Scientist: The starting design is a nanobody against an ankyrin repeat domain-containing protein from Alphaproteobacteria.

The target sequence is MATTSSTASPQLPQAFIAAAKAGDTDTIRRMLDSGFTAINHVEPQTGFTALHYAAARNARGVLKLLLATGACDYSLRDRQGRTAARLAVEVADNPAAGRLLYDKLHAQHPQAEPTTGDEQGLRAAPQQRRR

The nanobody sequence is EVQLVESGGGLVQTGDSLRLSCAASGSTRIFPLMAWFRQAPGKQRELVARVSILGTTKYADFAKVRFTISRDTAKQTVYLQMSSLRPEDTAVYYCAVGRNGRDYWGQGTQVTVSS

Here is the predicted structure of the unmutated complex.
Amino acid sequence: MATTSSTASPQLPQAFIAAAKAGDTDTIRRMLDSGFTAINHVEPQTGFTALHYAAARNARGVLKLLLATGACDYSLRDRQGRTAARLAVEVADNPAAGRLLYDKLHAQHPQAEPTTGDEQGLRAAPQQRRR
Amino acid sequence: EVQLVESGGGLVQTGDSLRLSCAASGSTRIFPLMAWFRQAPGKQRELVARVSILGTTKYADFAKVRFTISRDTAKQTVYLQMSSLRPEDTAVYYCAVGRNGRDYWGQGTQVTVSS
């Protein structure tokens, strides 16, 4: 049946956040495939997006999928002023993910000046490569 | 402000092909969902095809064989390749894009298929 209905998905942004928090890559994939559009929705209590949760929890499957969308806003800060790049380093102890997310932020916002903390954690991170 | 500009419509004969294009401007952010709708005289607007941010497509039954949707994310442009056009495909074709639960619509481009 053809309709004049909206392109917008009826799925709730809260479910997207919950899936990212749980590391539930399958639900993230299903929502994106079905046309979910609020990829950068901000959880009011924390200021977290799905990207913040994926970074903080080292949810590698969710992180990979979110990065593949190209739609993440890497500059969003939680209520403590932290980007996802900073959370990857400080909370997840994953400097490689932090460096990747920082590079994405600068590619997306090439004229943005880093704030204190974002770049400092990355610059101080161990030089050791990880798999 | 988001603006959508459709192009590629026109008058063609049965069996011809057309390629519709729709470029989104006024925003640098990627639209997770892009779609084409059509509205024939006296009928409700109906989905033709959509493509998700992951590239997953969905087509109305009438479009599955003859039409192909694609997107160029770098150009924020969505395309509809229409082949083997028939008079019943005559309609105004609208592009639509979705972001953050909102829809944005173009003004439409007329496609007329004569017998």

How does it sit?

Colleague: Numbering runs sequentially along each chain, without an antibody scheme. In CDR1, binder Arg29 forms a salt bridge with target Asp73, while Ile30, Pro32 and Leu33 rest on target loops. CDR2 meets the helix carrying target Leu32 and Asp33, CDR3 hydrogen-bonds to target Thr37, and framework Phe37 touches target Ser5. All structures and binding effects here come from computation, not experiment.

Scientist: What does Ile30Asn do to binding?

Colleague: Improvement, as predicted. The isoleucine simply lies against target Gly70. Asparagine keeps that contact and hydrogen-bonds to the backbone of target Thr69, and a backbone-to-backbone bond forms with Gly70. A polar side chain probably suits this exposed backbone better than a hydrocarbon. Asn30 is carried forward.

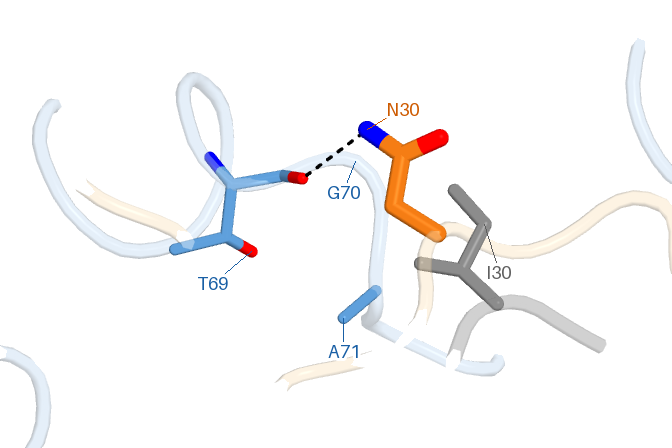
Ile30Asn beside target Thr69, Gly70 and Ala71, with the old side chain gray, the new one orange and target residues blue. In every panel, a dashed line is a polar contact in that particular model; a bond that most other predictions lack is treated as absent in the text.

Scientist: Does Leu33Phe/Leu54Ile/Arg99Ala outperform the best design so far?

Colleague: No, its predicted binding is far worse. Binder Leu33 sits on target Gly35 and Thr37, whereas phenylalanine only grazes target Asp33. Ile54 trades target Leu65 for Ala68, Ala99 loses a faint touch on Thr37, and binder Arg50 loses its hydrogen bond to the target Ser34 backbone. The ring may fit poorly, but the three substitutions share the result.

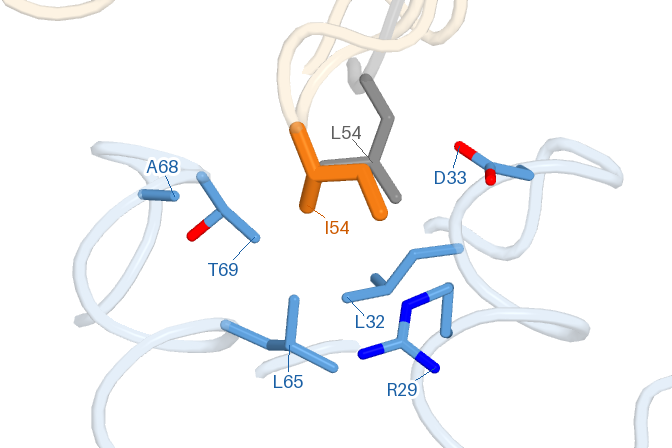
Leu54Ile among target Arg29, Leu32, Asp33, Leu65 and Ala68.

Scientist: Gain, loss or no change from Arg29Gly/Asn30Ile?

Colleague: A predicted loss. Glycine gives up binder Arg29's salt bridge and its contacts with target Ala71, Asp73 and Gln108. Restoring isoleucine removes the bonds to target Thr69 and Gly70. Since that undoes the first round's gain, position 30 likely explains at least part of the drop.

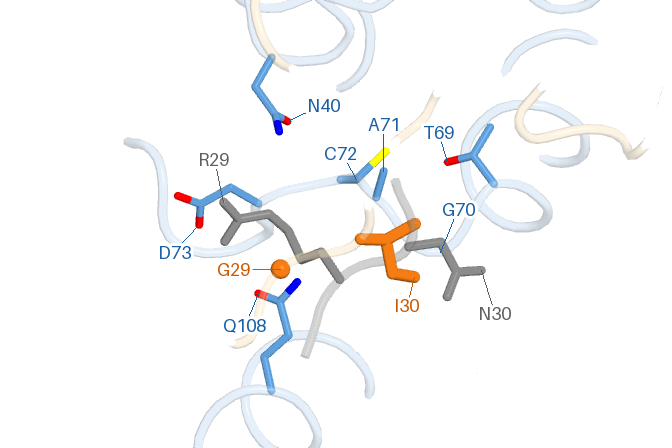
Arg29Gly/Asn30Ile near target Thr69, Gly70, Ala71, Asp73 and Gln108.

Scientist: Does Arg29Tyr/Arg99Leu weaken binding?

Colleague: No, it is predicted to strengthen it. Tyrosine replaces the salt bridge with a hydrogen bond to target Asp73, keeps Ala71 and Gln108, and adds Cys72. Leu99, like the arginine, hardly reaches target Thr37, while binder Asn100 gains a bond to target Asn40. The salt bridge seems dispensable, though neither substitution can take sole credit. Both are kept.

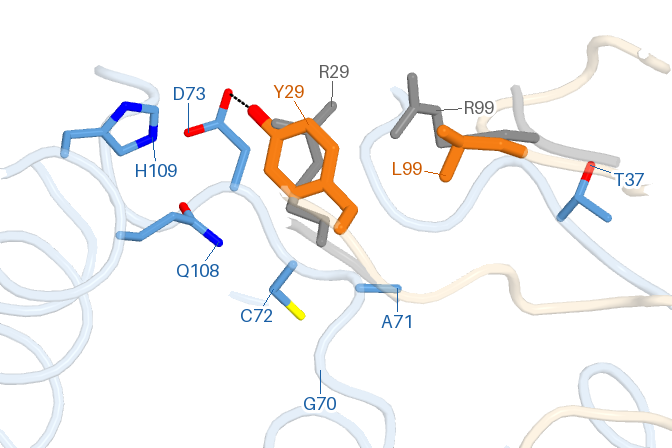
Arg29Tyr/Arg99Leu with target Thr37, Ala71, Cys72, Asp73 and Gln108.

Scientist: What is the verdict on Pro32Leu/Leu33Asn/Asn100Asp?

Colleague: Unchanged, by prediction. Leucine keeps the proline's contacts and also reaches target Leu32 and Thr69. Binder Asn33 swaps the packing on target Thr7, Ala8, Gly35 and Thr37 for a hydrogen bond to the Thr7 backbone. Asp100 engages target Asn40 more closely. Gains and losses may cancel, and the best design so far stays.

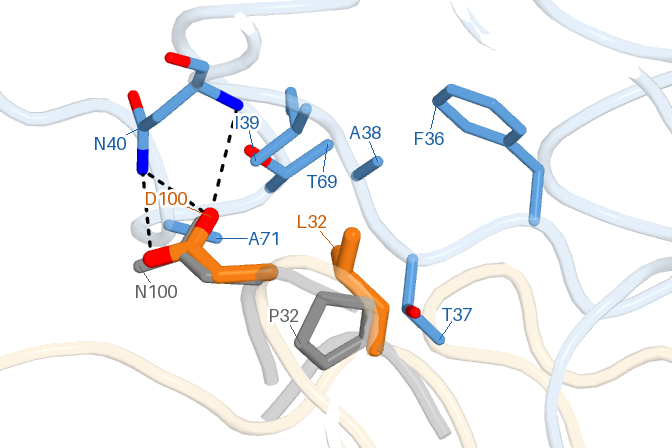
Pro32Leu/Asn100Asp beside target Thr37, Ile39, Asn40, Thr69 and Ala71.

Scientist: Is it fair to say Tyr29Gly/Asn30Arg/Asn100Asp beats the best design so far?

Colleague: No, the predictions put them on par. Glycine sheds the tyrosine's packing and its bond to target Asp73, and Asp100 loses the bond to target Asn40. Arg30 preserves the asparagine's backbone bonds and adds one to target Ala68, which may compensate. None of this is kept.

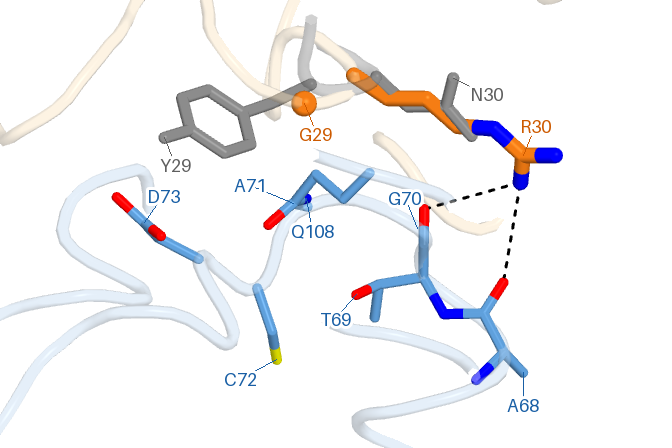
Tyr29Gly/Asn30Arg near target Ala68, Thr69, Gly70 and Asp73.

Scientist: Is Ala35Thr/Ser52Leu/Gly101Trp a gain, a loss or neither?

Colleague: A large predicted loss. Trp101 keeps glycine's backbone bond to target Thr37 and adds packing on Pro10, Gln11, Phe36 and Ala38. Leu52 extends from target Asp33 to Ser34, and binder Thr35 loses a light touch on target Thr7. The pose shifts, and binder Leu33 leaves target Thr7 and Gly35. Added bulk plausibly displaces the nanobody.

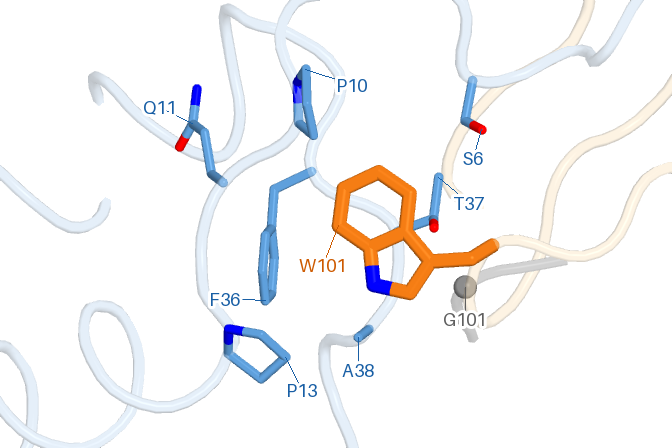
Gly101Trp with target Pro10, Gln11, Phe36, Thr37 and Ala38.

Scientist: Is binding weaker with Leu54Thr/Asn100Tyr/Arg102Ser?

Colleague: Yes, in the model. Thr54 hydrogen-bonds to target Asp33 but gives up the leucine's contacts with target Arg29 and Leu65. Tyr100 exchanges target Asn40 for Ala38 and His41, and Ser102 loses a marginal contact with Thr37. The new hydrogen bonds may not repay the lost hydrophobic packing, although no single cause is isolated.

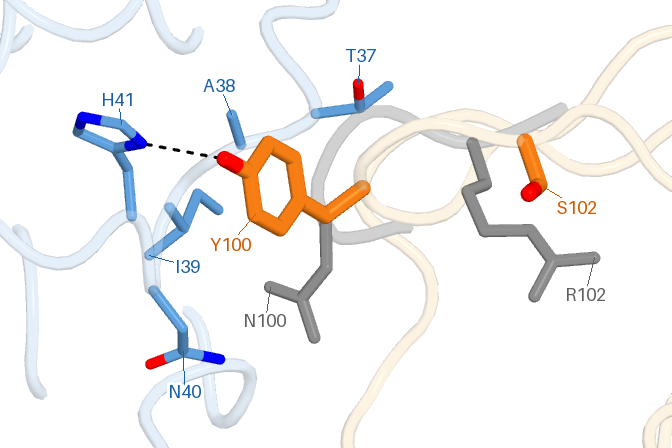
Asn100Tyr/Arg102Ser near target Thr37, Ala38, Asn40 and His41.

Scientist: Sum up Tyr29Val/Ile53Val/Asn100Asp.

Colleague: Improvement, by prediction. Val29 retains only target Ala71 and Asp73, without the hydrogen bond. Val53 rests on target Thr69 as isoleucine does, and Asp100 keeps the backbone bond to Thr37 but drops Asn40. These thinner contacts don't explain the gain. All three substitutions enter the best design so far.

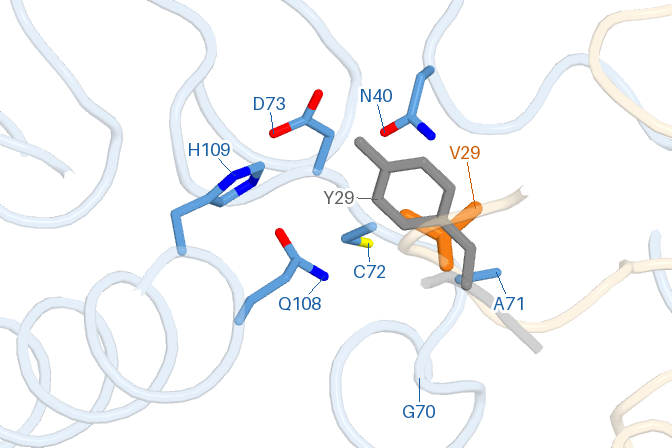
Tyr29Val beside target Ala71, Cys72, Asp73 and Gln108.

Scientist: Does Val97Lys/Leu99Arg do better than that design?

Colleague: No, it is predicted to do far worse. Lys97 loses valine's slight contact with target Thr7, and position 99 skims Thr37 either way. Binder Val29 also leaves target Asp73, and Arg50 stops packing on target Ser34. Such modest changes hardly account for the drop, but two added positive charges might unsettle CDR3.

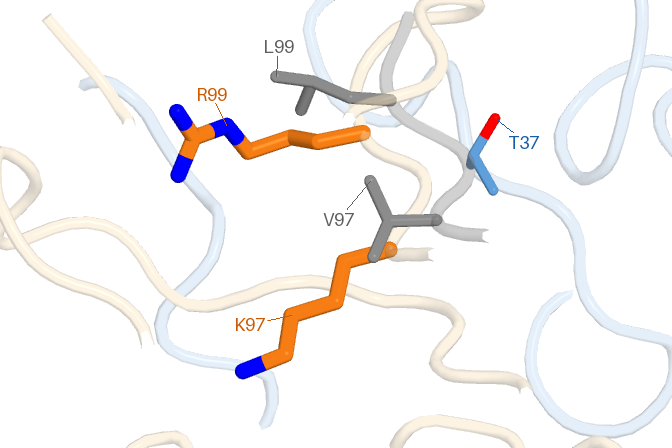
Val97Lys/Leu99Arg with target Thr37.

Scientist: Gain, loss or no change from Leu54Ile/Asp100Ser/Arg102Lys?

Colleague: No predicted change, so nothing is adopted. Ile54 holds target Leu32 but lets go of Leu65. Ser100 keeps the backbone bond to target Thr37, which Lys102 only brushes, like the arginine. With Ile54 tolerated here, the second round's loss more likely involves Leu33Phe or Arg99Ala.

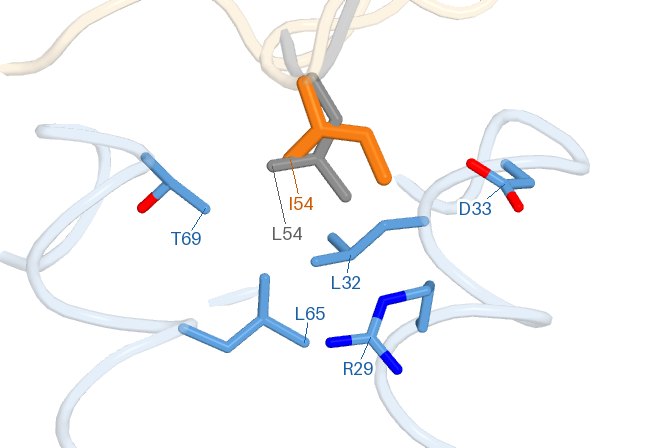
Leu54Ile near target Leu32, Asp33 and Leu65.

Scientist: Does Ser52Tyr/Thr56Ser/Val97Ser weaken binding?

Colleague: Yes, the predicted drop is large. Ser52 has little target contact, while tyrosine spreads over target Asp33, Ser34 and Gly35. Binder Arg50 loses its hold on Ser34, and binder Leu33 loses Gly35, so the ring may crowd out its neighbours. Ser56 still bonds to Asp33 but no longer packs there, and position 97 remains marginal.

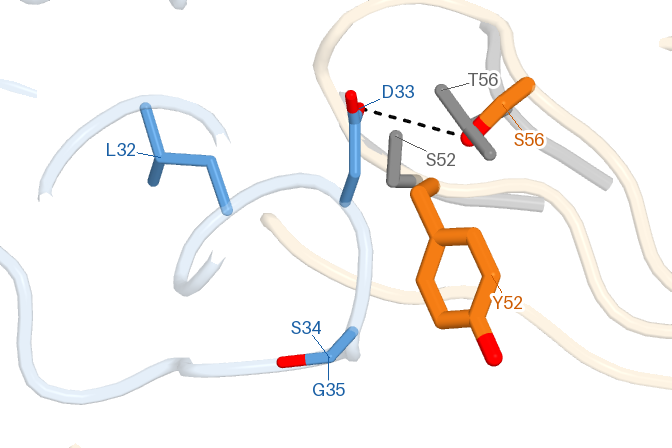
Ser52Tyr/Thr56Ser against target Leu32, Asp33, Ser34 and Gly35.

Scientist: A verdict on the effect of Val29Ile/Ser52His/Asp103Phe?

Colleague: Decline, as modelled. Ile29 loses target Asp73, and Phe103 abandons the aspartate's hydrogen bonds to target Ser6, Thr7 and Ala8. His52 bonds to the target Asp33 backbone and covers Ser34 and Gly35, while binder Arg50 and Leu33 again lose their links to those two residues. That repetition suggests crowding, though the other substitutions may contribute.

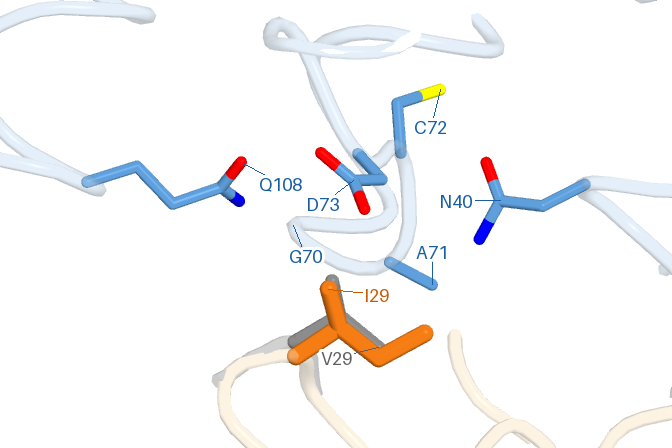
Val29Ile near target Ala71, Cys72 and Asp73.

Scientist: Does Asp100Glu/Asp103Glu outperform the best design so far?

Colleague: No, predicted binding is about the same. Glu100 keeps the bond to target Thr37, reaches Ala38 and hydrogen-bonds to Asn40. Glu103 loses the aspartate's whole network with target Ser6, Thr7 and Ala8. Either these offset each other, or that network matters less than it appears to. Both aspartates stay.

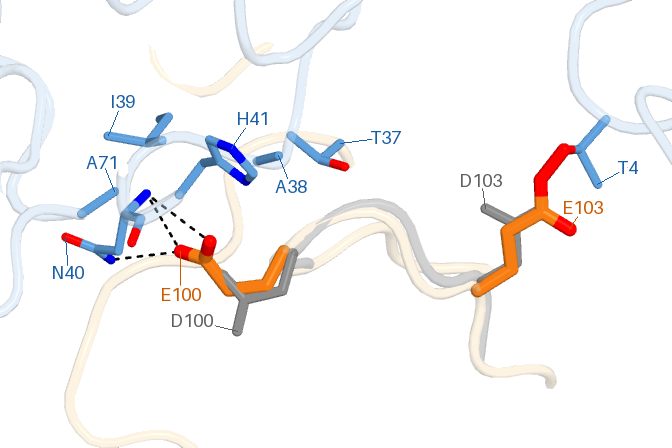
Asp100Glu/Asp103Glu with target Thr4, Thr37, Ala38 and Asn40.

Scientist: And Thr56Ser/Asp100His: gain, loss or no change?

Colleague: No change is predicted. Ser56 touches target Asp33 without the threonine's hydrogen bond. His100 makes the same backbone bond to target Thr37 as aspartate, an interaction that needs no particular side chain. Neither is kept.

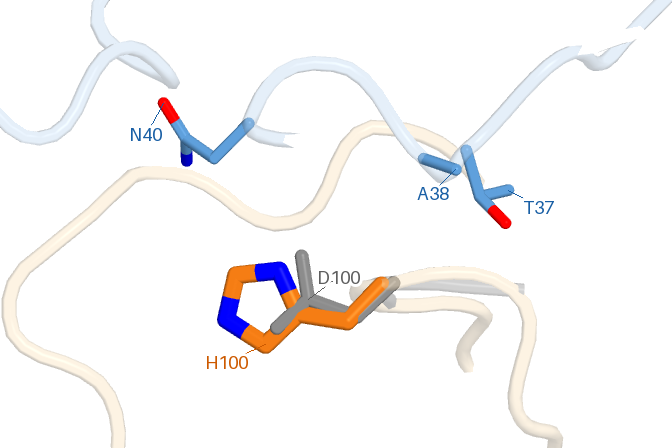
Asp100His beside target Thr37, Ala38 and Asn40.

Scientist: Which design comes out best overall?

Colleague: The one from the ninth round, carrying Arg29Val/Ile30Asn/Ile53Val/Arg99Leu/Asn100Asp. It is predicted to bind far better than the start, with a confidently modelled interface.

Its sequence is EVQLVESGGGLVQTGDSLRLSCAASGSTVNFPLMAWFRQAPGKQRELVARVSVLGTTKYADFAKVRFTISRDTAKQTVYLQMSSLRPEDTAVYYCAVGLDGRDYWGQGTQVTVSS

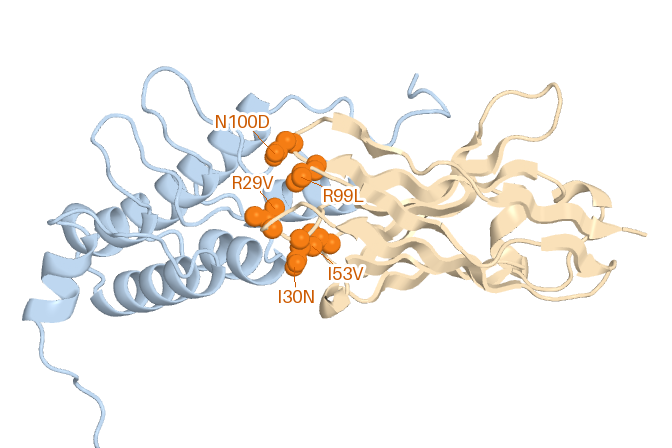
The whole final complex, with the target pale blue, the binder pale orange and side chains that differ from the start as orange spheres.

Scientist: So what does this target want from a binder?

Colleague: The predictions favor a hydrogen-bond donor at binder position 30, facing the backbone around target Thr69 and Gly70. Asn30 is the only gain traced to a single substitution. Position 29 needs no salt bridge, and valine serves against target Ala71 and Asp73.

Modest nonpolar side chains supply much of the packing: binder Pro32 on target Thr37 and Ile39, Leu33 on Gly35 and Thr37, Val53 on Thr69, and Leu54 on target Leu32 and Leu65. Binder Arg50 and Thr56 hydrogen-bond to target Ser34 and Asp33. Binder positions 100 and 101 hold target Thr37 through their backbone, with 100 accepting varied side chains. Binder Phe37, Asp103 and Trp105 meet the target's N-terminal stretch, though Asp103 may be replaceable.

The predictions also favor keeping binder Ser52 small, since every enlargement there accompanies a loss. On evidence from combined substitutions, they argue against aromatic bulk at 33 or 101, a polar residue at 54, and positive charges at 97 and 99 together.